User: The target is a nonstructural protein from Dulem virus 194, possibly just one domain of it. Its sequence is: MSNLYVFRDTVSGNTGDVFQAANDAVMRRSCTRSLASASPEIAHDTVVLCIGTLEFDVDNVPIVRSSPPRIALSGSSPDVDLVRDQLMREANRYLFNDGGVDDEA

The binder is a nanobody, numbered sequentially along its chain, and starts as: QVQLQESGGGLVQAGGSLRLSCAASGNFLVPYLMGWYRQAPGKEREFVAAIDYDGDTHYADSVKGRFTISRDNAKNTVYLQMNSLKPEDTAVYYCASILDGYWGQGTQVTVSS

Predicted structure:
């Protein structure tokens, strides 16, 4: 069983594609980086909504169970800001400065 | 989530100019830090230029004064204007969303003498 999520811009009402993760903790680990990597103005207005679950029956047929949308992560969370600060410090240290920046794959 | 598509590469004579474009798609999040890297045959990928959402830019020493990075946040697109091209600029140029670690497929730039 997996949860189903979308990114949603709370100002425009735009939503992204549906994606799945095993649970909120797995979703938050990856989505916090995505929000931290985006511009702060857009990230602050963005949430990740949980909109349902994906289950499989005894014959491995997928069953989508929708639910009332709930906010599972806010782009205004302090954790997003902390990760952004870390990513920017790493970029300044290794990307733009001499002596190690060109180690990017 | 994010897909990056480069365009504008090609063959140009030394001293010429090219303009590369990189369009980001796949979601509405505008990447904070976009950049260009390049890889010549038999060499490691190297940093070329980056621009953040606020318009602050970073350049490798080898391209300063010749290349200009810019962005159009409304179109979610980044540009690299390459002037005074040299044969040493010959490479595959990759667009990157640097903080995400996402890369484009690359576009070939060939500068003939």

Where does it sit?

Expert: On a site that includes target helical residues around R33–A43 and L87–F96, strand residues F7–D9 and T46, and the N14–D17 loop. All structures and binding outcomes here are computed predictions, with nothing measured.

User: The first trial is Y53R/I98Q. Binder Y53, in CDR2, rests on target S39, while I98, in CDR3, grazes target L95. Does predicted binding go up, go down or stay flat?

Expert: Down, sharply. The model cannot place this variant with confidence. Losing an aromatic ring or a hydrophobic side chain could matter, but the two substitutions cannot be separated.

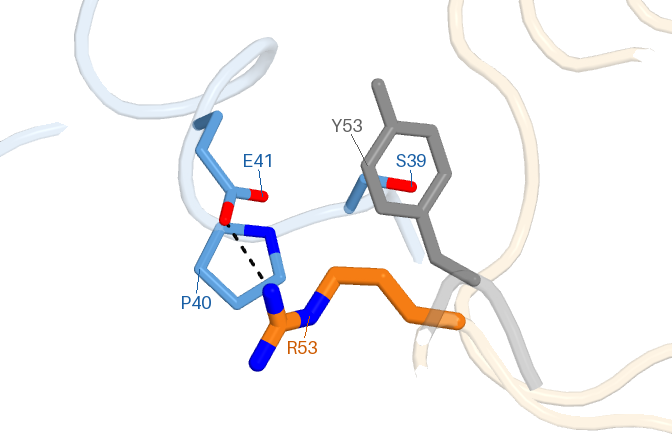
Y53R beside target S39, P40 and E41, with the old side chain gray, the new one orange and target residues blue. These views use one predicted model apiece and draw its polar contacts as dashes; the text counts only contacts that most of the models share.

User: Next is L33A. Binder L33, in CDR1, lightly touches target S37, A91 and L95. Is the variant expected to outperform the running best?

Expert: No, it is expected to underperform. Alanine only brushes target F96. Binder Y53 gains contact with target E41, but binder F47 leaves target L95 and binder L99 loses its backbone hydrogen bond to target S37. Leucine probably fills space that supports its neighbours.

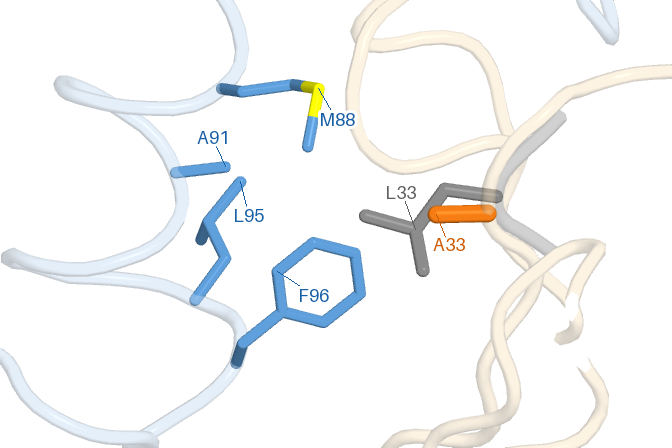
L33A with target M88, A91, L95 and F96.

User: Binder V30, in CDR1, lies against target I42 and shares a backbone hydrogen bond with target S39. Is V30W predicted to be the better binder?

Expert: No, predicted worse. Tryptophan keeps both contacts, and the loop bonds further to S39, but binder L99 and D100 lose their backbone bonds to target S37. The bulky ring may shift the nanobody at CDR3's expense.

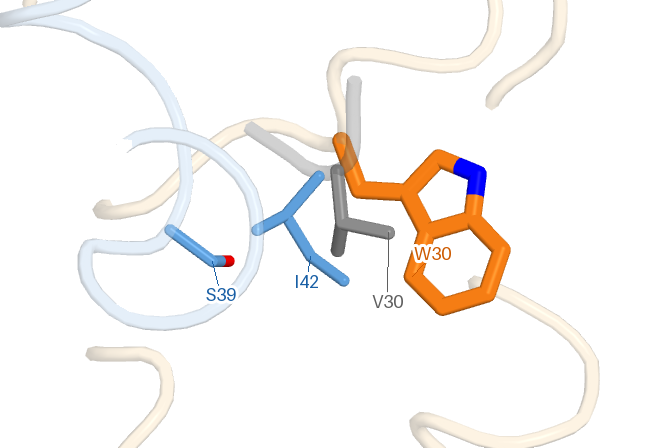
V30W with target S39 and I42.

User: Consider F28M/L99P. Binder F28, in CDR1, covers target F7, R8, D9, N14, T15, I42 and T46. Binder L99, in CDR3, contacts target S37, L87 and M88, and its backbone bonds to R33 and S37. The pair would impair predicted recognition. True?

Expert: True, severely, and no reliable pose emerges. Proline lacks a backbone NH and restricts loop shape, making it a plausible culprit, though methionine may contribute.

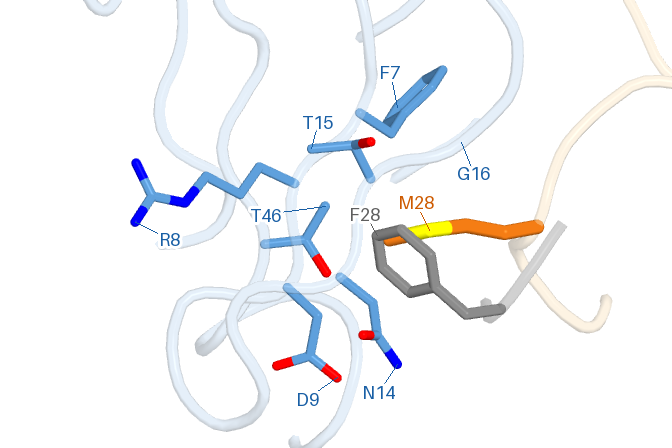
F28M with target F7, R8, D9, N14, T15 and T46.

User: L33I/L99V changes the binder leucines near target A91 and L95, and against target S37, L87 and M88, respectively. Does modelled binding survive intact?

Expert: No, it weakens, and the placement becomes uncertain. Both replacements branch close to the backbone, so shape may matter beyond hydrophobicity at one or both positions.

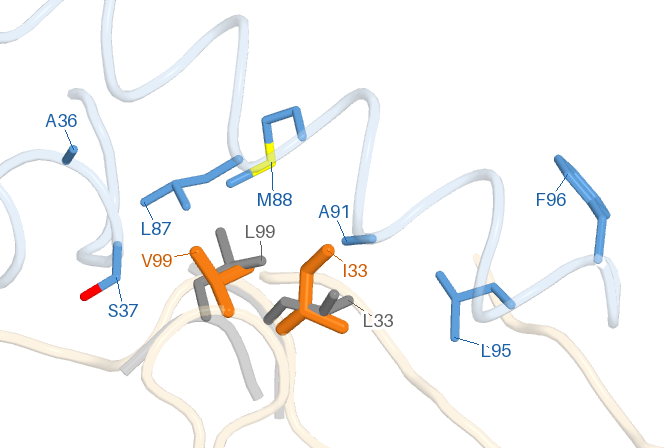
L99V and L33I with target S37, L87, M88, A91 and L95.

User: V30R replaces the binder valine against target I42. Is predicted binding up, down or flat?

Expert: Down. Backbone bonding to target S39 persists, but the I42 contact goes. A long, charged side chain seems a poor match beside this hydrophobic residue.

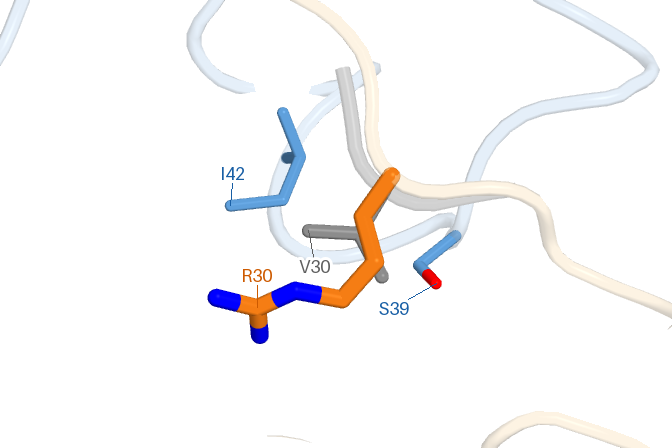
V30R with target S39 and I42.

User: Binder L29, in CDR1, nestles among target F7, L35, A38 and T46. Should L29I outperform the running best?

Expert: No, it is predicted to underperform. Isoleucine retains only A38. Moving the branch toward the backbone apparently stops the side chain from filling this largely hydrophobic pocket.

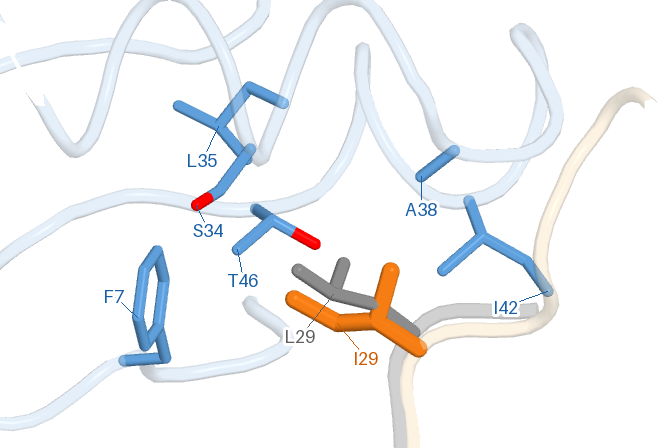
L29I with target F7, L35, A38 and T46.

User: F28T replaces the binder ring spread across target F7–D9, N14, T15, I42 and T46. Is it predicted to be the better binder?

Expert: Yes, predicted better, and it becomes the running best. Threonine touches only target N14 and T15, but binder G26 gains a backbone hydrogen bond with target D17, binder N27 reaches target F7, and binder L33 settles on target L95. A smaller residue probably lets CDR1 lie closer.

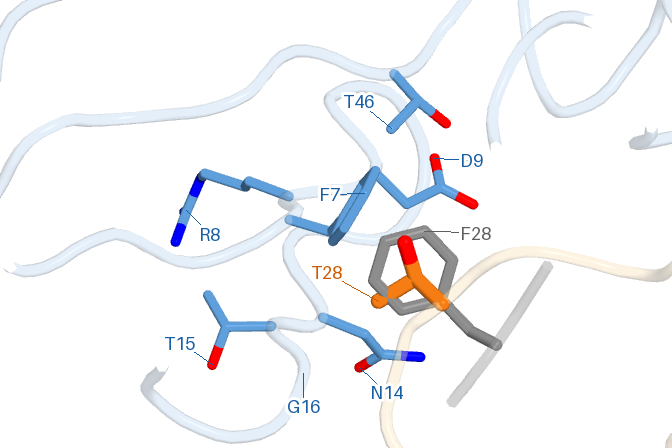
F28T with target F7, R8, D9, N14, T15 and T46.

User: Now Y53E/L99Y. Binder Y53 touches target S39 and hydrogen-bonds to E41. Binder L99 contacts target S37 and L87, with backbone bonds to R33 and S37. Would the pair impair predicted recognition?

Expert: Yes, greatly, leaving no dependable pose. Glutamate could repel target E41, and tyrosine could crowd the helices, but neither is tested alone.

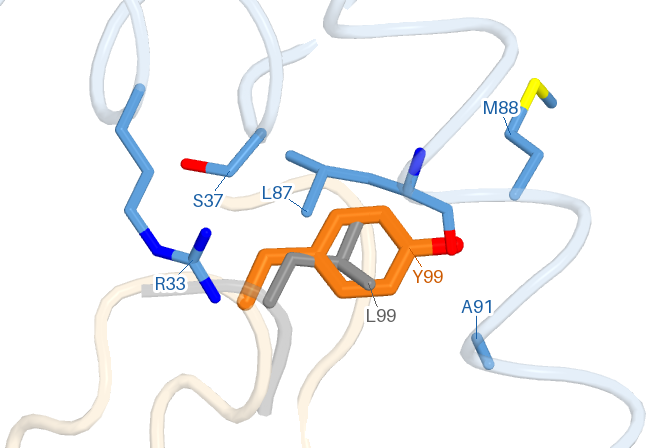
L99Y with target R33, S37, L87, M88 and A91.

User: Does predicted binding survive V30I, given that binder V30 touches target I42 and bonds to the backbone of S39?

Expert: Yes, essentially intact, so the running best stays. The backbone bond remains while the I42 contact disappears. That contact therefore looks dispensable, and arginine's earlier penalty more likely reflects its length or charge.

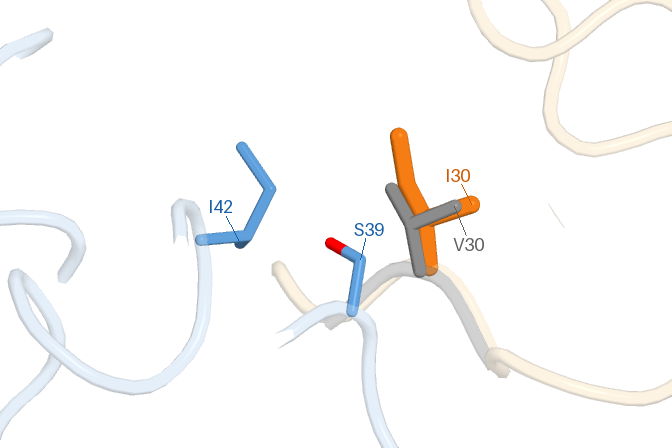
V30I with target S39 and I42.

User: T57Y/H58K changes CDR2. Binder T57 has no consistent target contact, and H58 lies against target L95 and F96. Does modelled binding go up, go down or stay flat?

Expert: Up, and both substitutions carry forward. Binder Y57 just grazes target L95. Binder K58 touches L95, hydrogen-bonds to the backbone of target Y94 and forms a salt bridge with target D98. CDR1 gains contacts with target A43 and A91, although binder D100 loses a hydrogen bond to target S37. The charge pairing is a plausible reason, but neither substitution is isolated.

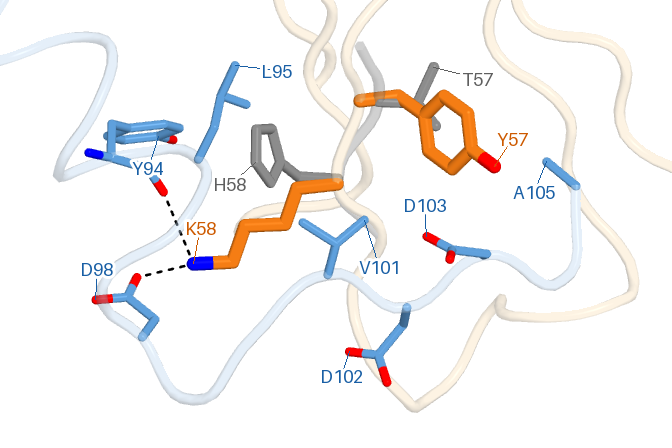
H58K and T57Y with target Y94, L95 and D98, the old binder laid onto the new pose.

User: Take L29F/A50L. Binder L29 now contacts target F7, S34, L35, A38, A43 and T46, while A50, in CDR2, meets target Y94. Is this expected to outperform the running best?

Expert: No, it is expected to fall far behind, with no convincing pose. Both substitutions add bulk where the surfaces already meet, so either could cause crowding.

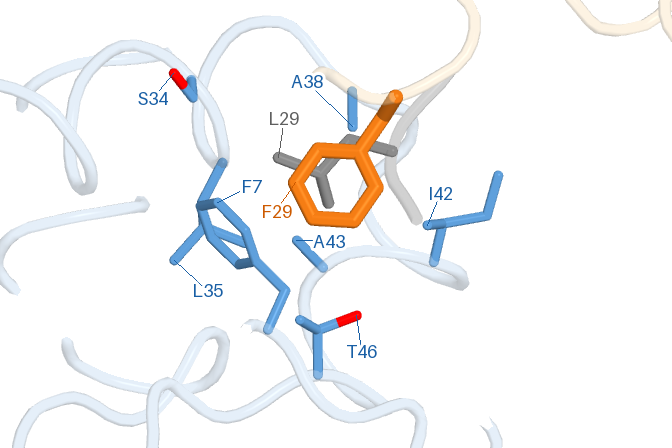
L29F with target F7, S34, L35, A38, A43 and T46.

User: Binder G101, in CDR3, makes no lasting target contact. Is G101K predicted to be the better binder?

Expert: No, predicted comparable, and it is not kept. Lysine comes near the similarly charged target R33, but may be flexible enough to limit the repulsion.

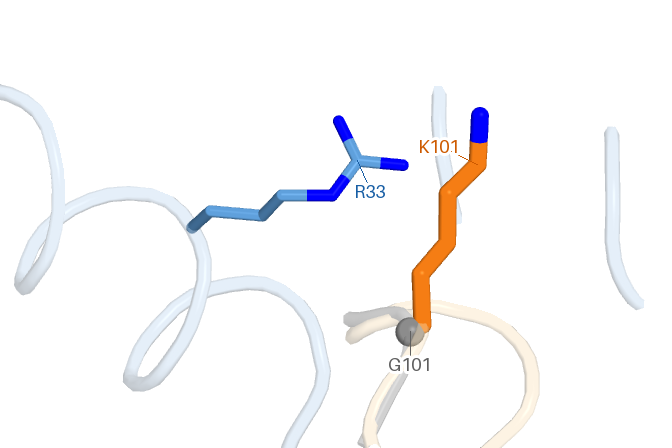
G101K with target R33.

User: Binder T28 currently touches target D9, N14 and T15. T28Y would impair predicted recognition. True?

Expert: True, and by a wide margin. Tyrosine contacts target F7, R8, D9, T15 and T46, and hydrogen-bonds to T46 and the backbone of R8 and D9. Binder A50 loses target Y94. The contacts alone don't explain so large a drop, but, as with phenylalanine, a ring here may keep the nanobody from seating well.

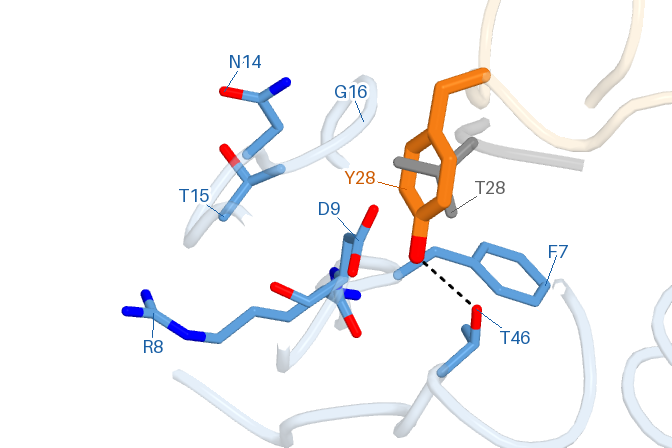
T28Y with target F7, R8, D9, T15 and T46.

User: In L29M/K58R, binder L29 fills the pocket by target F7 and L35, while binder K58 engages target Y94, L95 and D98. Does computed binding survive intact?

Expert: No, it weakens greatly. Methionine keeps leucine's contacts, and arginine retains Y94 and L95 but loses the D98 salt bridge. That loss may matter, as may methionine's flexibility; this trial cannot distinguish them.

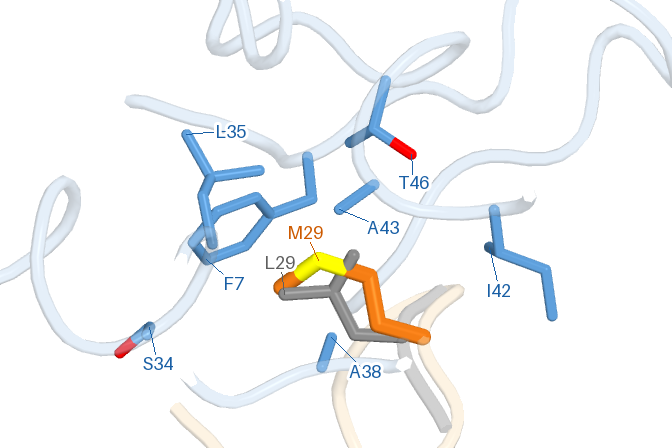
L29M with target F7, S34, L35, A38, A43 and T46.

User: Binder D52, in CDR2, rests against target L95. With D52N, is predicted binding up, down or flat?

Expert: Up, making this the running best. Asparagine keeps L95, binder Y32 gains contact with target S39, and binder Y53 packs less against target E41 while still hydrogen-bonding to it. These small shifts explain little, but a neutral amide is probably easier to bury beside leucine than a charge.

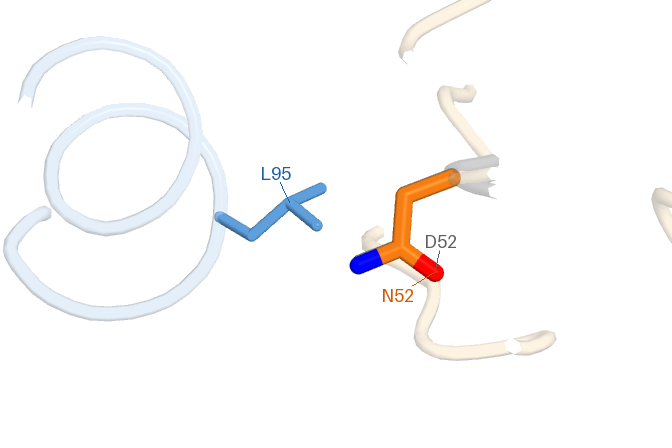
D52N with target L95.

User: Which design is best overall?

Expert: The one carrying F28T/D52N/T57Y/H58K. It is predicted to bind far better than the start, with a confidently modelled interface. Its sequence is: QVQLQESGGGLVQAGGSLRLSCAASGNTLVPYLMGWYRQAPGKEREFVAAINYDGDYKYADSVKGRFTISRDNAKNTVYLQMNSLKPEDTAVYYCASILDGYWGQGTQVTVSS

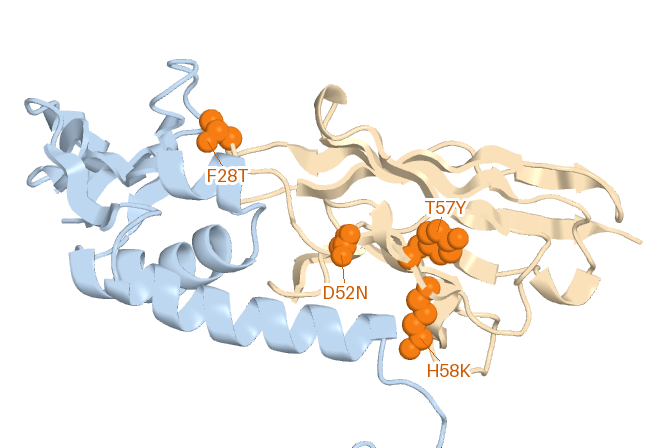
The final complex, target pale blue and binder pale orange, with side chains that differ from the start as orange spheres.

User: What does this target want from a binder?

Expert: The predictions favor a close-fitting CDR1: small threonine at binder 28, leucine at 29 in the target's F7/L35 pocket, valine or isoleucine at 30, and leucine at 33 against target A91, Y94 and L95. The backbones of binder G26, V30 and Y32 bond to target D17, S39 and S37, respectively.

In CDR2, they favor neutral asparagine at 52 beside target L95. The best design also has small A50 against target Y94, Y53 bonding to target E41, and K58, introduced with Y57, pairing with target D98. In CDR3, L99 lies against the target's helices. Evidence for these comes only from paired substitutions.

The predictions argue against aromatic rings at binder 28, isoleucine at 29, tryptophan or arginine at 30, and alanine at 33. They favor the fit of the whole interface over extra contacts at any single residue.